A binder for this helix-turn-helix transcriptional regulator from Mammaliicoccus faces a mixed chemical problem. The site combines hydrophobic side chains, charged residues and exposed loop backbone. Covering nonpolar surface is generally favorable, but any polar group that loses its water in the process needs a new partner.

Target sequence: MEIYKYICYELRLIRKDKKLTLADVSNDVDISVPYLGTIERGDKKTTGLMVVLNLAKYYDVDFKDLVRNAELRMEIEKTLEE

Starting minibinder, 83 residues: NNNDDESEEELEKKMRKILEKWFDEVAEEVVEDMSDKYDKKKLRKELKRDRRFYIQMGLIAMMAGEVETKKDVKNMIKILIDN

Predicted complex (target, then binder):
């Protein structure tokens, strides 16, 4: 499912914009650094919805806005690849 | 390339159909369940407006094994509303 990897990418962009390391977030959200890295890459569809929601809440970002931004990025990227 | 890509796409379509059915069936139950916290009229409007969003999140959750039943869909919607 294509939209999932763009959602995960949005989470990475938010973390970087806030100047937070993987370790900073992992410690606060009680997950391992490797697992957070896996989430942000969006390579495994089995990561799921709940951890993505918890991260959005941690960053204090409206999840529907995050998903909307992910959809816009996906559409832009598809247009540029054509 | 091979039939695996086509089969995965067909499975996703079947999951989407099931999620659409379950979402529509539980929408009013969600409104009633959360009416002590949220305005019913506003919540009905939001669920109707954002139906596509809830179905997409359901697909993510179902692919990950977090949602398997209609009850799971109902619980997922409640969690999403609170976020």
């Amino acid at each position: 499912m294509e939209i999932y990897k763009y959602i995960c990418y949005e989470l990475r962009l938010i973390r970087k914009d806030k100047k937070l390391t993987l370790a900073d977030v992992s410690n606060d959200v009680d997950i391992s650094v490797p697992y957070l890295g896996t989430i942000e890459r969006g390579d495994k569809k089995t990561t799921g919805l709940m951890v993505v929601l918890n991260l959005a809440k941690y960053y204090d970002v409206d999840f529907k806005d995050l998903v909307r931004n992910a959809e816009l990025r996906m559409e832009i990227e598809k247009t540029l690849e054509e | 390339n091979n039939n695996d890509d086509e089969s995965e796409e067909e499975l996703e379509k079947k999951m989407r159909k099931i999620l659409e059915k379950w979402f529509d069936e539980v929408a009013e139950e969600v409104v009633e369940d959360m009416s002590d916290k949220y305005d019913k009229k506003k919540l009905r409007k939001e669920l109707k407006r954002d139906r596509r969003f809830y179905i997409q999140m359901g697909l993510i959750a179902m692919m990950a094994g977090e949602v398997e039943t209609k009850k799971d869909v109902k619980n997922m919607i409640k969690i999403l509303i609170d976020n």

All structures and binding outcomes here are computed estimates that have not been tested by experiment. Each design is built from, and compared with, the working design, meaning the best one so far.

## Design 1

The combination p.Glu8Asp/p.Glu12Leu/p.Glu46Pro/p.Ala64Met is predicted to bind far more loosely than the start. Originally, binder Glu8 and Glu46 form salt bridges with target Lys45 and Lys64, and binder Ala64 rests against target Thr46. The variant cannot be placed reliably. Proline may disrupt helix 2, or methionine may crowd the target loop, but the effects cannot be separated.

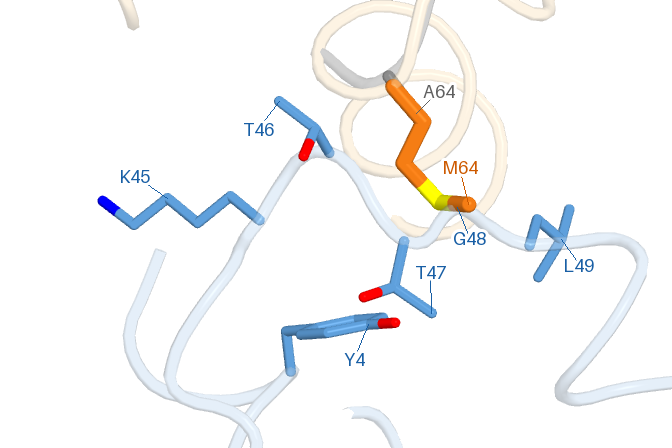
The p.Ala64Met substitution laid onto the earlier pose, with the old side chain gray, the new one orange and target residues, including Thr46 to Leu49, blue. In every panel, a dashed line is a polar contact in that particular model; the discussion ignores those that don't recur across predictions.

## Design 2

Swapping in p.Gly58Leu/p.Val73Ala is expected to make a stronger binder, and this becomes the working design. Neither position holds a steady target contact, before or after. Elsewhere, binder Gln56, Met57 and Met76 gain packing against target Ile3, Ile7 and Met50 respectively, while binder Ala64 loses target Thr46. The benefit looks indirect, perhaps from a steadier helix 2 or resettled helices.

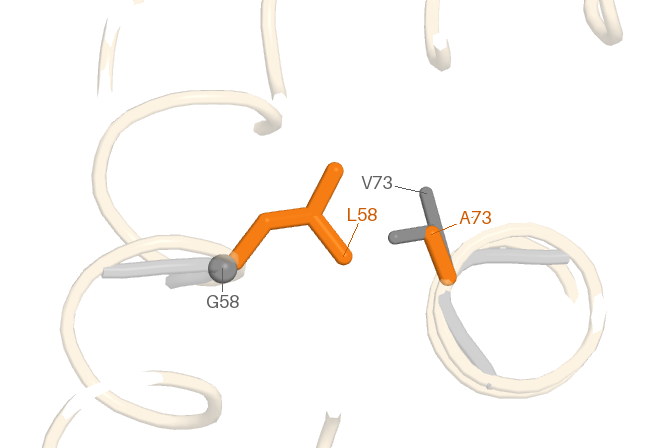
The p.Gly58Leu/p.Val73Ala pair, with no target residue close enough to draw.

## Design 3

Consider p.Asp50Asn/p.Glu66Ile, which greatly worsens predicted binding. In the working design, binder Asp50 pairs with target Lys64, and binder Glu66 hydrogen-bonds to the backbone of target Leu49 and Met50. Asparagine lacks the charge, and an isoleucine side chain cannot hydrogen-bond. Either loss could explain why no dependable complex emerges.

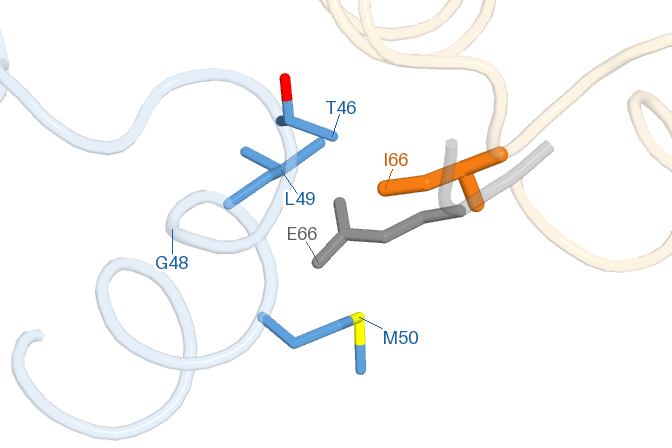
The p.Glu66Ile substitution beside target Gly48, Leu49 and Met50.

## Design 4

The pair p.Glu12Val/p.Ile60Val is a predicted loss for binding. Binder position 12 gives up only a glancing contact with target Met1. Binder Val60 meets target Met1, Tyr4 and Leu49 just as isoleucine does, but with one carbon fewer it may fill that hydrophobic space less well.

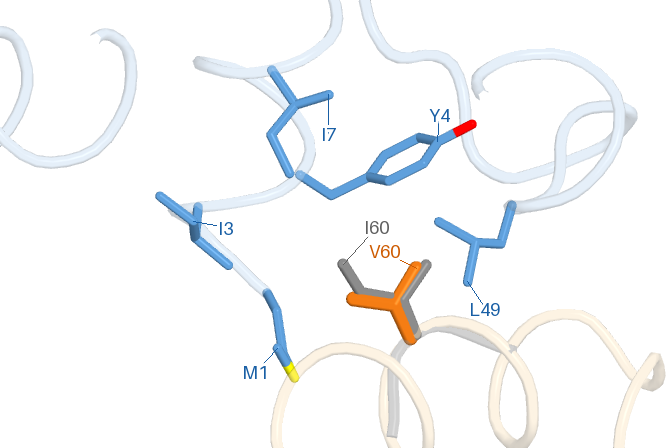
The p.Ile60Val substitution among target Met1, Tyr4 and Leu49.

## Design 5

With p.Phe53Leu/p.Ile79Leu, modeled binding is much looser than in the working design. Binder Phe53 lies against target Phe63, Lys64 and Val67, whereas leucine trades target Phe63 for Arg68. Binder Asp50 and Tyr54 also lose their polar bonds to target Lys64. Binder position 79 keeps target Met50, so the missing aromatic ring seems the likelier cause.

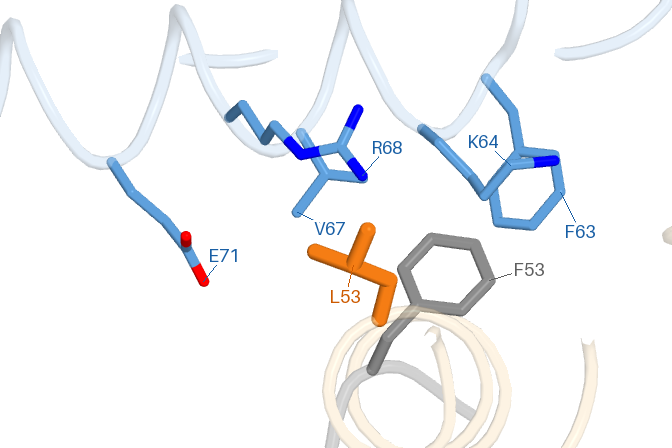
The p.Phe53Leu substitution near target Phe63, Lys64, Val67 and Arg68.

## Design 6

Introducing p.Gln56Leu/p.Ala64Ser/p.Glu68Lys/p.Ile81Val is predicted to strengthen binding, and all four carry forward. Binder Leu56 keeps glutamine's contact with target Ile3 and adds Met1, although binder Met57 loses target Ile7. Binder Ser64 only grazes the target, and positions 68 and 81 make no lasting contact. Leucine plausibly suits its nonpolar neighbors better, though its contribution is not isolated.

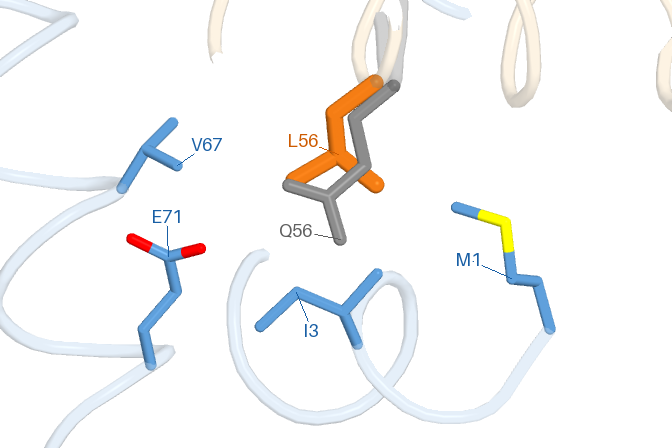
The p.Gln56Leu substitution near target Met1 and Ile3.

## Design 7

Take p.Glu12Arg/p.Met57Glu/p.Ile60Val/p.Asn83Lys, which sharply worsens computed binding. Binder Met57 normally sits against target Leu49, Phe63 and Val67, where burying a carboxylate would probably be costly. Binder Ile60 shrinks as well, while Glu12 and Asn83 have only marginal contacts to lose. The variant has no reliable bound structure to check this against.

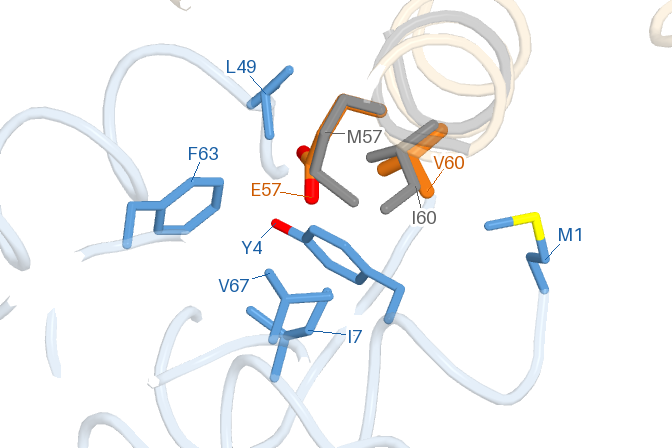
The p.Met57Glu/p.Ile60Val pair laid onto the earlier pose, near target Tyr4, Leu49, Phe63 and Val67.

## Design 8

The set p.Phe53Tyr/p.Ile60Leu/p.Ser64Arg/p.Glu66Gln is a large loss for predicted binding. The binder shifts, though its Tyr53 keeps phenylalanine's partners. Binder position 60 moves from target Met1, Tyr4 and Leu49 to Met50 and Leu53, binder Arg64 reaches target Met50, and binder Gln66 loses the backbone hydrogen bonds. Added bulk and lost anchoring may together displace it.

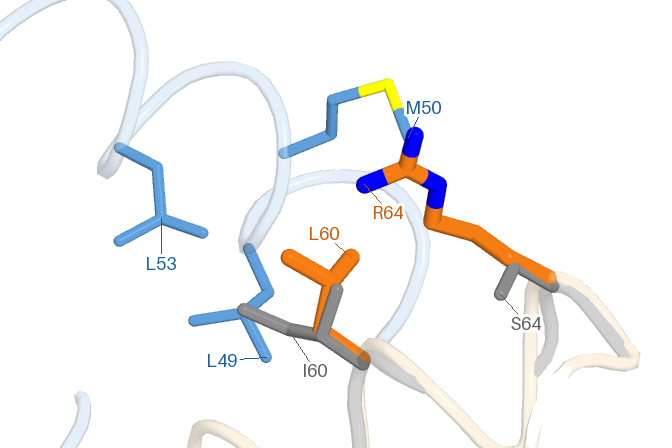
The p.Ile60Leu/p.Ser64Arg pair near target Leu49, Met50 and Leu53, with the old binder laid onto the new pose.

## Design 9

A binder carrying p.Tyr54Asp is expected to hold more loosely. Binder Tyr54 only brushes target Lys64, and aspartate makes no steady contact. Elsewhere, binder Glu46 loses its salt bridge to that lysine, and binder Leu56 loses target Met1 and Ile3. The tyrosine may help position its neighbors.

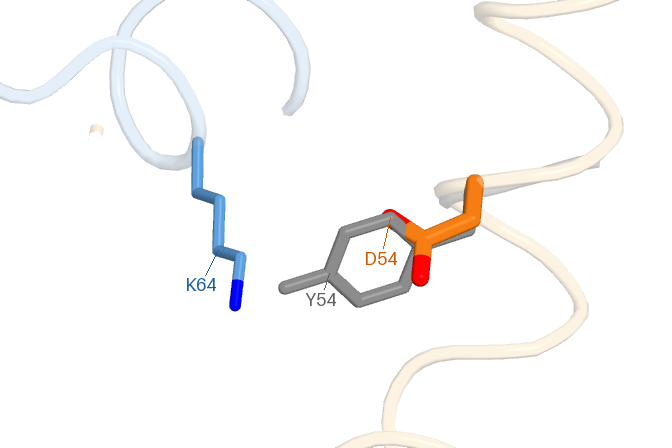
The p.Tyr54Asp substitution beside target Lys64.

## Design 10

Swapping in p.Asp5Glu/p.Glu20Lys is computed to give a stronger binder, which becomes the working design. These binder positions lie in the opening loop and helix 1, without steady target contacts in either version. The contacts do not explain the gain.

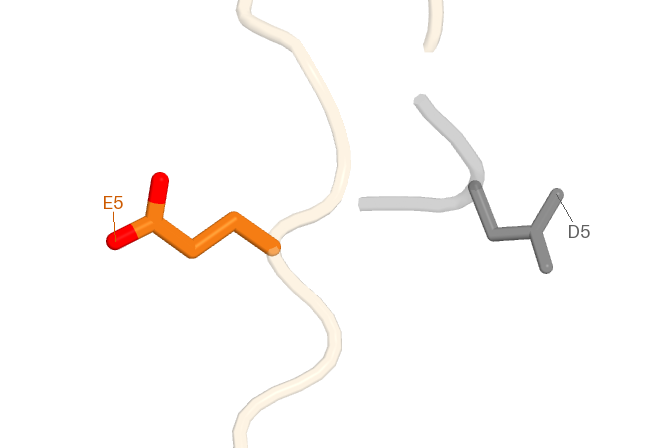
The p.Asp5Glu substitution, with the old binder laid onto the new pose and no target residue in range.

## Design 11

Consider p.Leu59Ser/p.Ile60Ala, which makes modeled binding far worse. Binder position 59 still touches target Met1, and binder Ala60 keeps target Met1 and Tyr4 but no longer reaches Leu49. Shortening two adjacent side chains in helix 2 probably leaves this hydrophobic patch poorly covered.

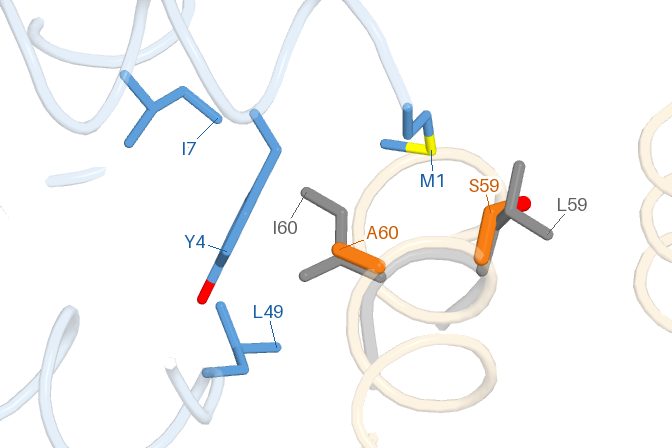
The p.Leu59Ser/p.Ile60Ala pair near target Met1, Tyr4, Ile7 and Leu49.

## Design 12

The pair p.Glu8Pro/p.Phe53Met is an expected loss for binding. Binder Met53 keeps target Lys64 and picks up Arg68, but loses the ring's contacts with target Phe63 and Val67. A flexible chain may cover them less well than a flat ring. Binder Pro8 drops a faint contact with target Met1 and could also disturb helix 1.

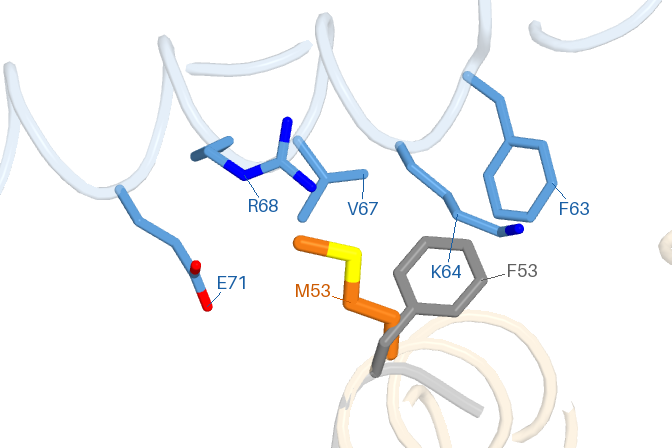
The p.Phe53Met substitution near target Phe63, Lys64, Val67 and Arg68.

## Design 13

With p.Arg52Pro, predicted binding is looser. Binder Arg52 forms a salt bridge with target Glu71 that proline cannot replace, and binder Asn83 also loses target Leu53. Both the missing charge and proline's strain on helix 2 may contribute.

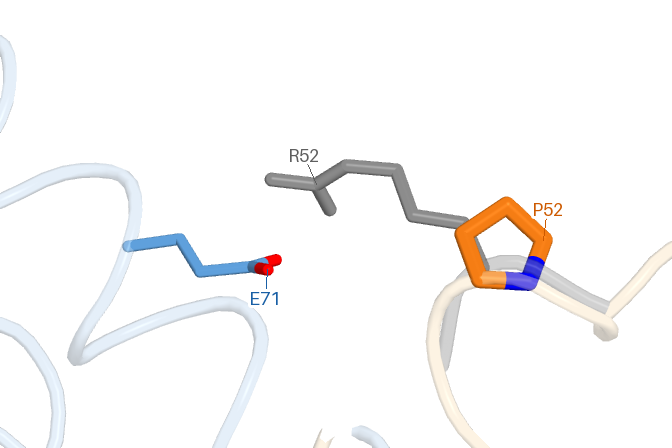
The p.Arg52Pro substitution opposite target Glu71.

## Design 14

Introducing p.Met15Asn is expected to strengthen binding, and it joins the working design. Neither side chain at this position in binder helix 1 steadily touches the target. Binder Met63 and Asn83 actually lose packing against target Met1 and Leu53, so the contacts leave the improvement unexplained.

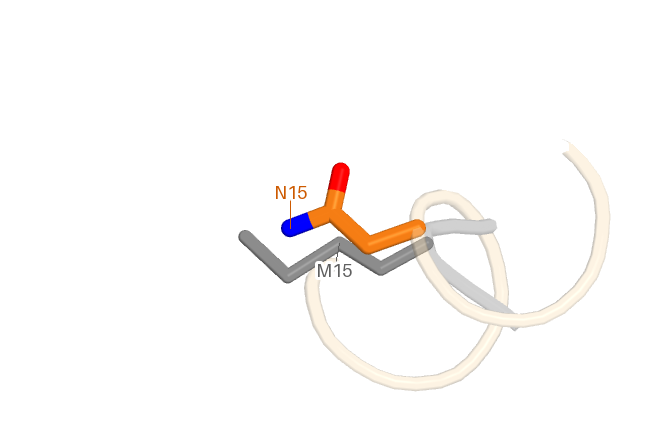
The p.Met15Asn substitution, with no target residue near enough to show.

## Design 15

Take p.Ile79Met, which worsens computed binding. Both side chains reach from binder helix 3 to target Met50, so no lost contact accounts for the result. The stiffer, branched isoleucine may be less costly to hold in place.

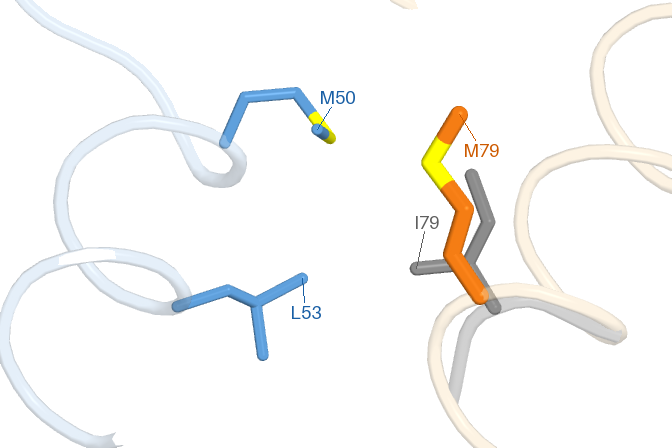
The p.Ile79Met substitution beside target Met50 and Leu53.

## Design 16

The pair p.Leu59Val/p.Leu80Gly is a loss for modeled binding. Binder Val59 retains target Met1, but binder Gly80 has no side chain to cover target Leu53. Other contacts rearrange, with binder Phe53 trading target Phe63 for Arg68. Glycine may both leave a gap and loosen helix 3.

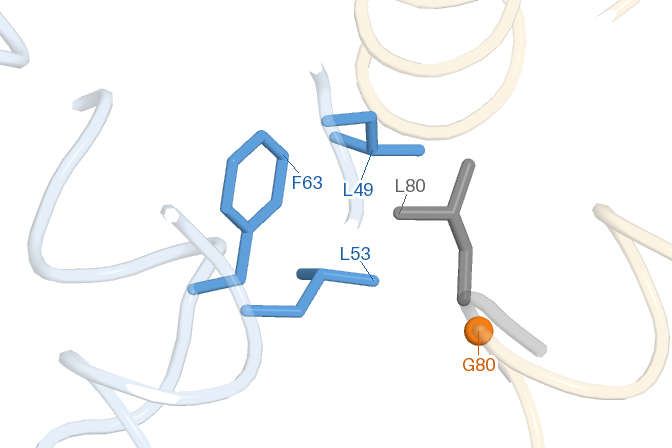
The p.Leu80Gly substitution near target Leu49, Leu53 and Phe63.

## Design 17

A binder with p.Glu12Val/p.Glu66Ser is predicted to hold far more loosely. Both binder glutamates hydrogen-bond to target backbone, Glu12 at target Met1 and Glu66 at target Leu49 and Met50. All these bonds disappear, and binder Ile60 and Ala61 lose target Leu49. Valine has no polar group to offer, and serine is probably too short.

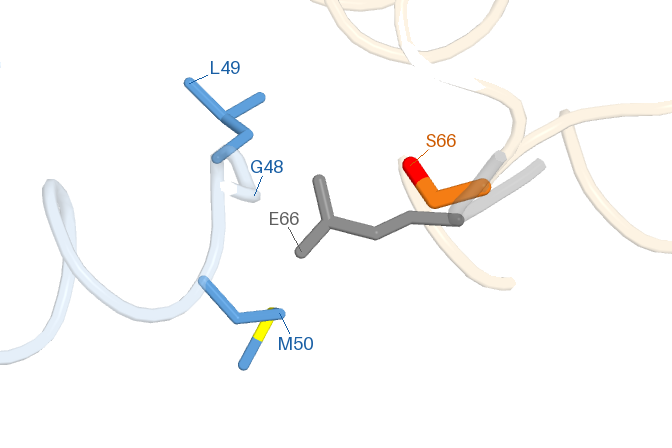
The p.Glu66Ser substitution beside target Gly48, Leu49 and Met50.

## Design 18

Swapping in p.Ala61Asp/p.Ser64Asp is expected to leave a much weaker binder. Binder position 61 still meets target Leu49, now with a charge against a nonpolar side chain, while binder position 64 stays peripheral. Binder Glu66 loses packing against target Gly48 and Leu49, plus its hydrogen bond to the latter, possibly because the new carboxylates repel it.

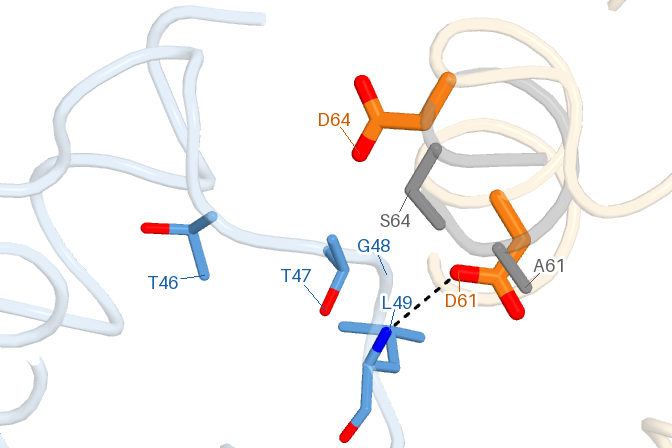
The p.Ala61Asp/p.Ser64Asp pair along target Thr46 to Leu49.

## Design 19

Consider p.Leu56Glu/p.Leu59Phe/p.Met63His/p.Leu80Val, which greatly worsens predicted binding. Binder Glu56 puts a charge against target Ile3, binder Val80 scarcely reaches target Leu53, and binder Arg52 loses its salt bridge. Binder Phe59 keeps target Met1, and binder His63 now packs against target Met1 and Lys44, apparently without making up for the other changes.

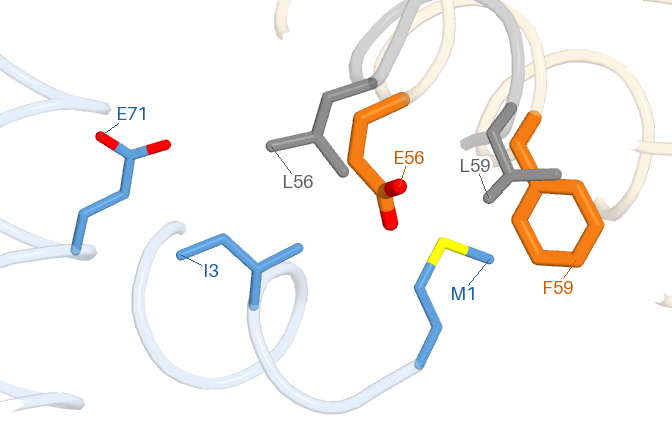
The p.Leu56Glu/p.Leu59Phe pair near target Met1, Ile3 and Glu71.

## What the target asks of a binder

Design 14 is the best overall, with far better predicted binding than the start. Most of its nine substitutions make no steady target contact.

Final sequence: NNNDEESEEELEKKNRKILKKWFDEVAEEVVEDMSDKYDKKKLRKELKRDRRFYILMLLIAMMSGEVKTKKDAKNMIKILVDN

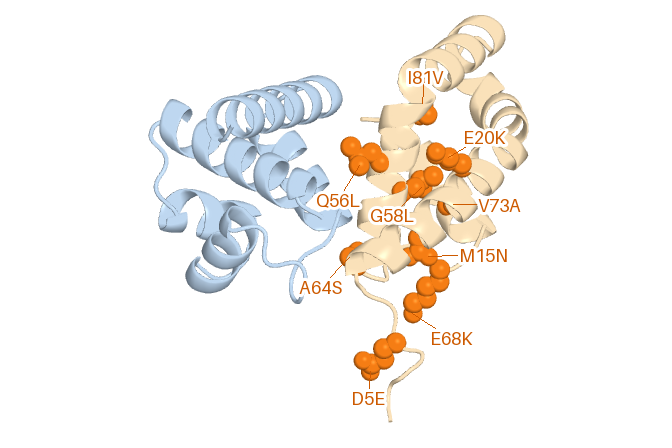
The final complex, with the target pale blue, the binder pale orange and side chains that differ from the start as orange spheres.

The predictions favor a hydrophobic face on binder helix 2: aromatic Phe53 against target Phe63 and Val67, Met57 against those two and target Leu49, and Ile60 against target Met1, Tyr4 and Leu49. Binder Leu56, Leu59 and a small Ala61 complete that face, while Ile79 and Leu80 on helix 3 cover target Met50 and Leu53.

Around this core, they favor binder Glu66 and Glu12 bonding to target backbone, acidic binder residues 46 and 50 facing target Lys64, and binder Arg52 facing target Glu71. Many of these preferences are inferred from substitutions made together. The models disfavor shrinking the core side chains, placing carboxylates against the hydrophobic patch, replacing binder Glu66, and putting proline or glycine into the contact helices.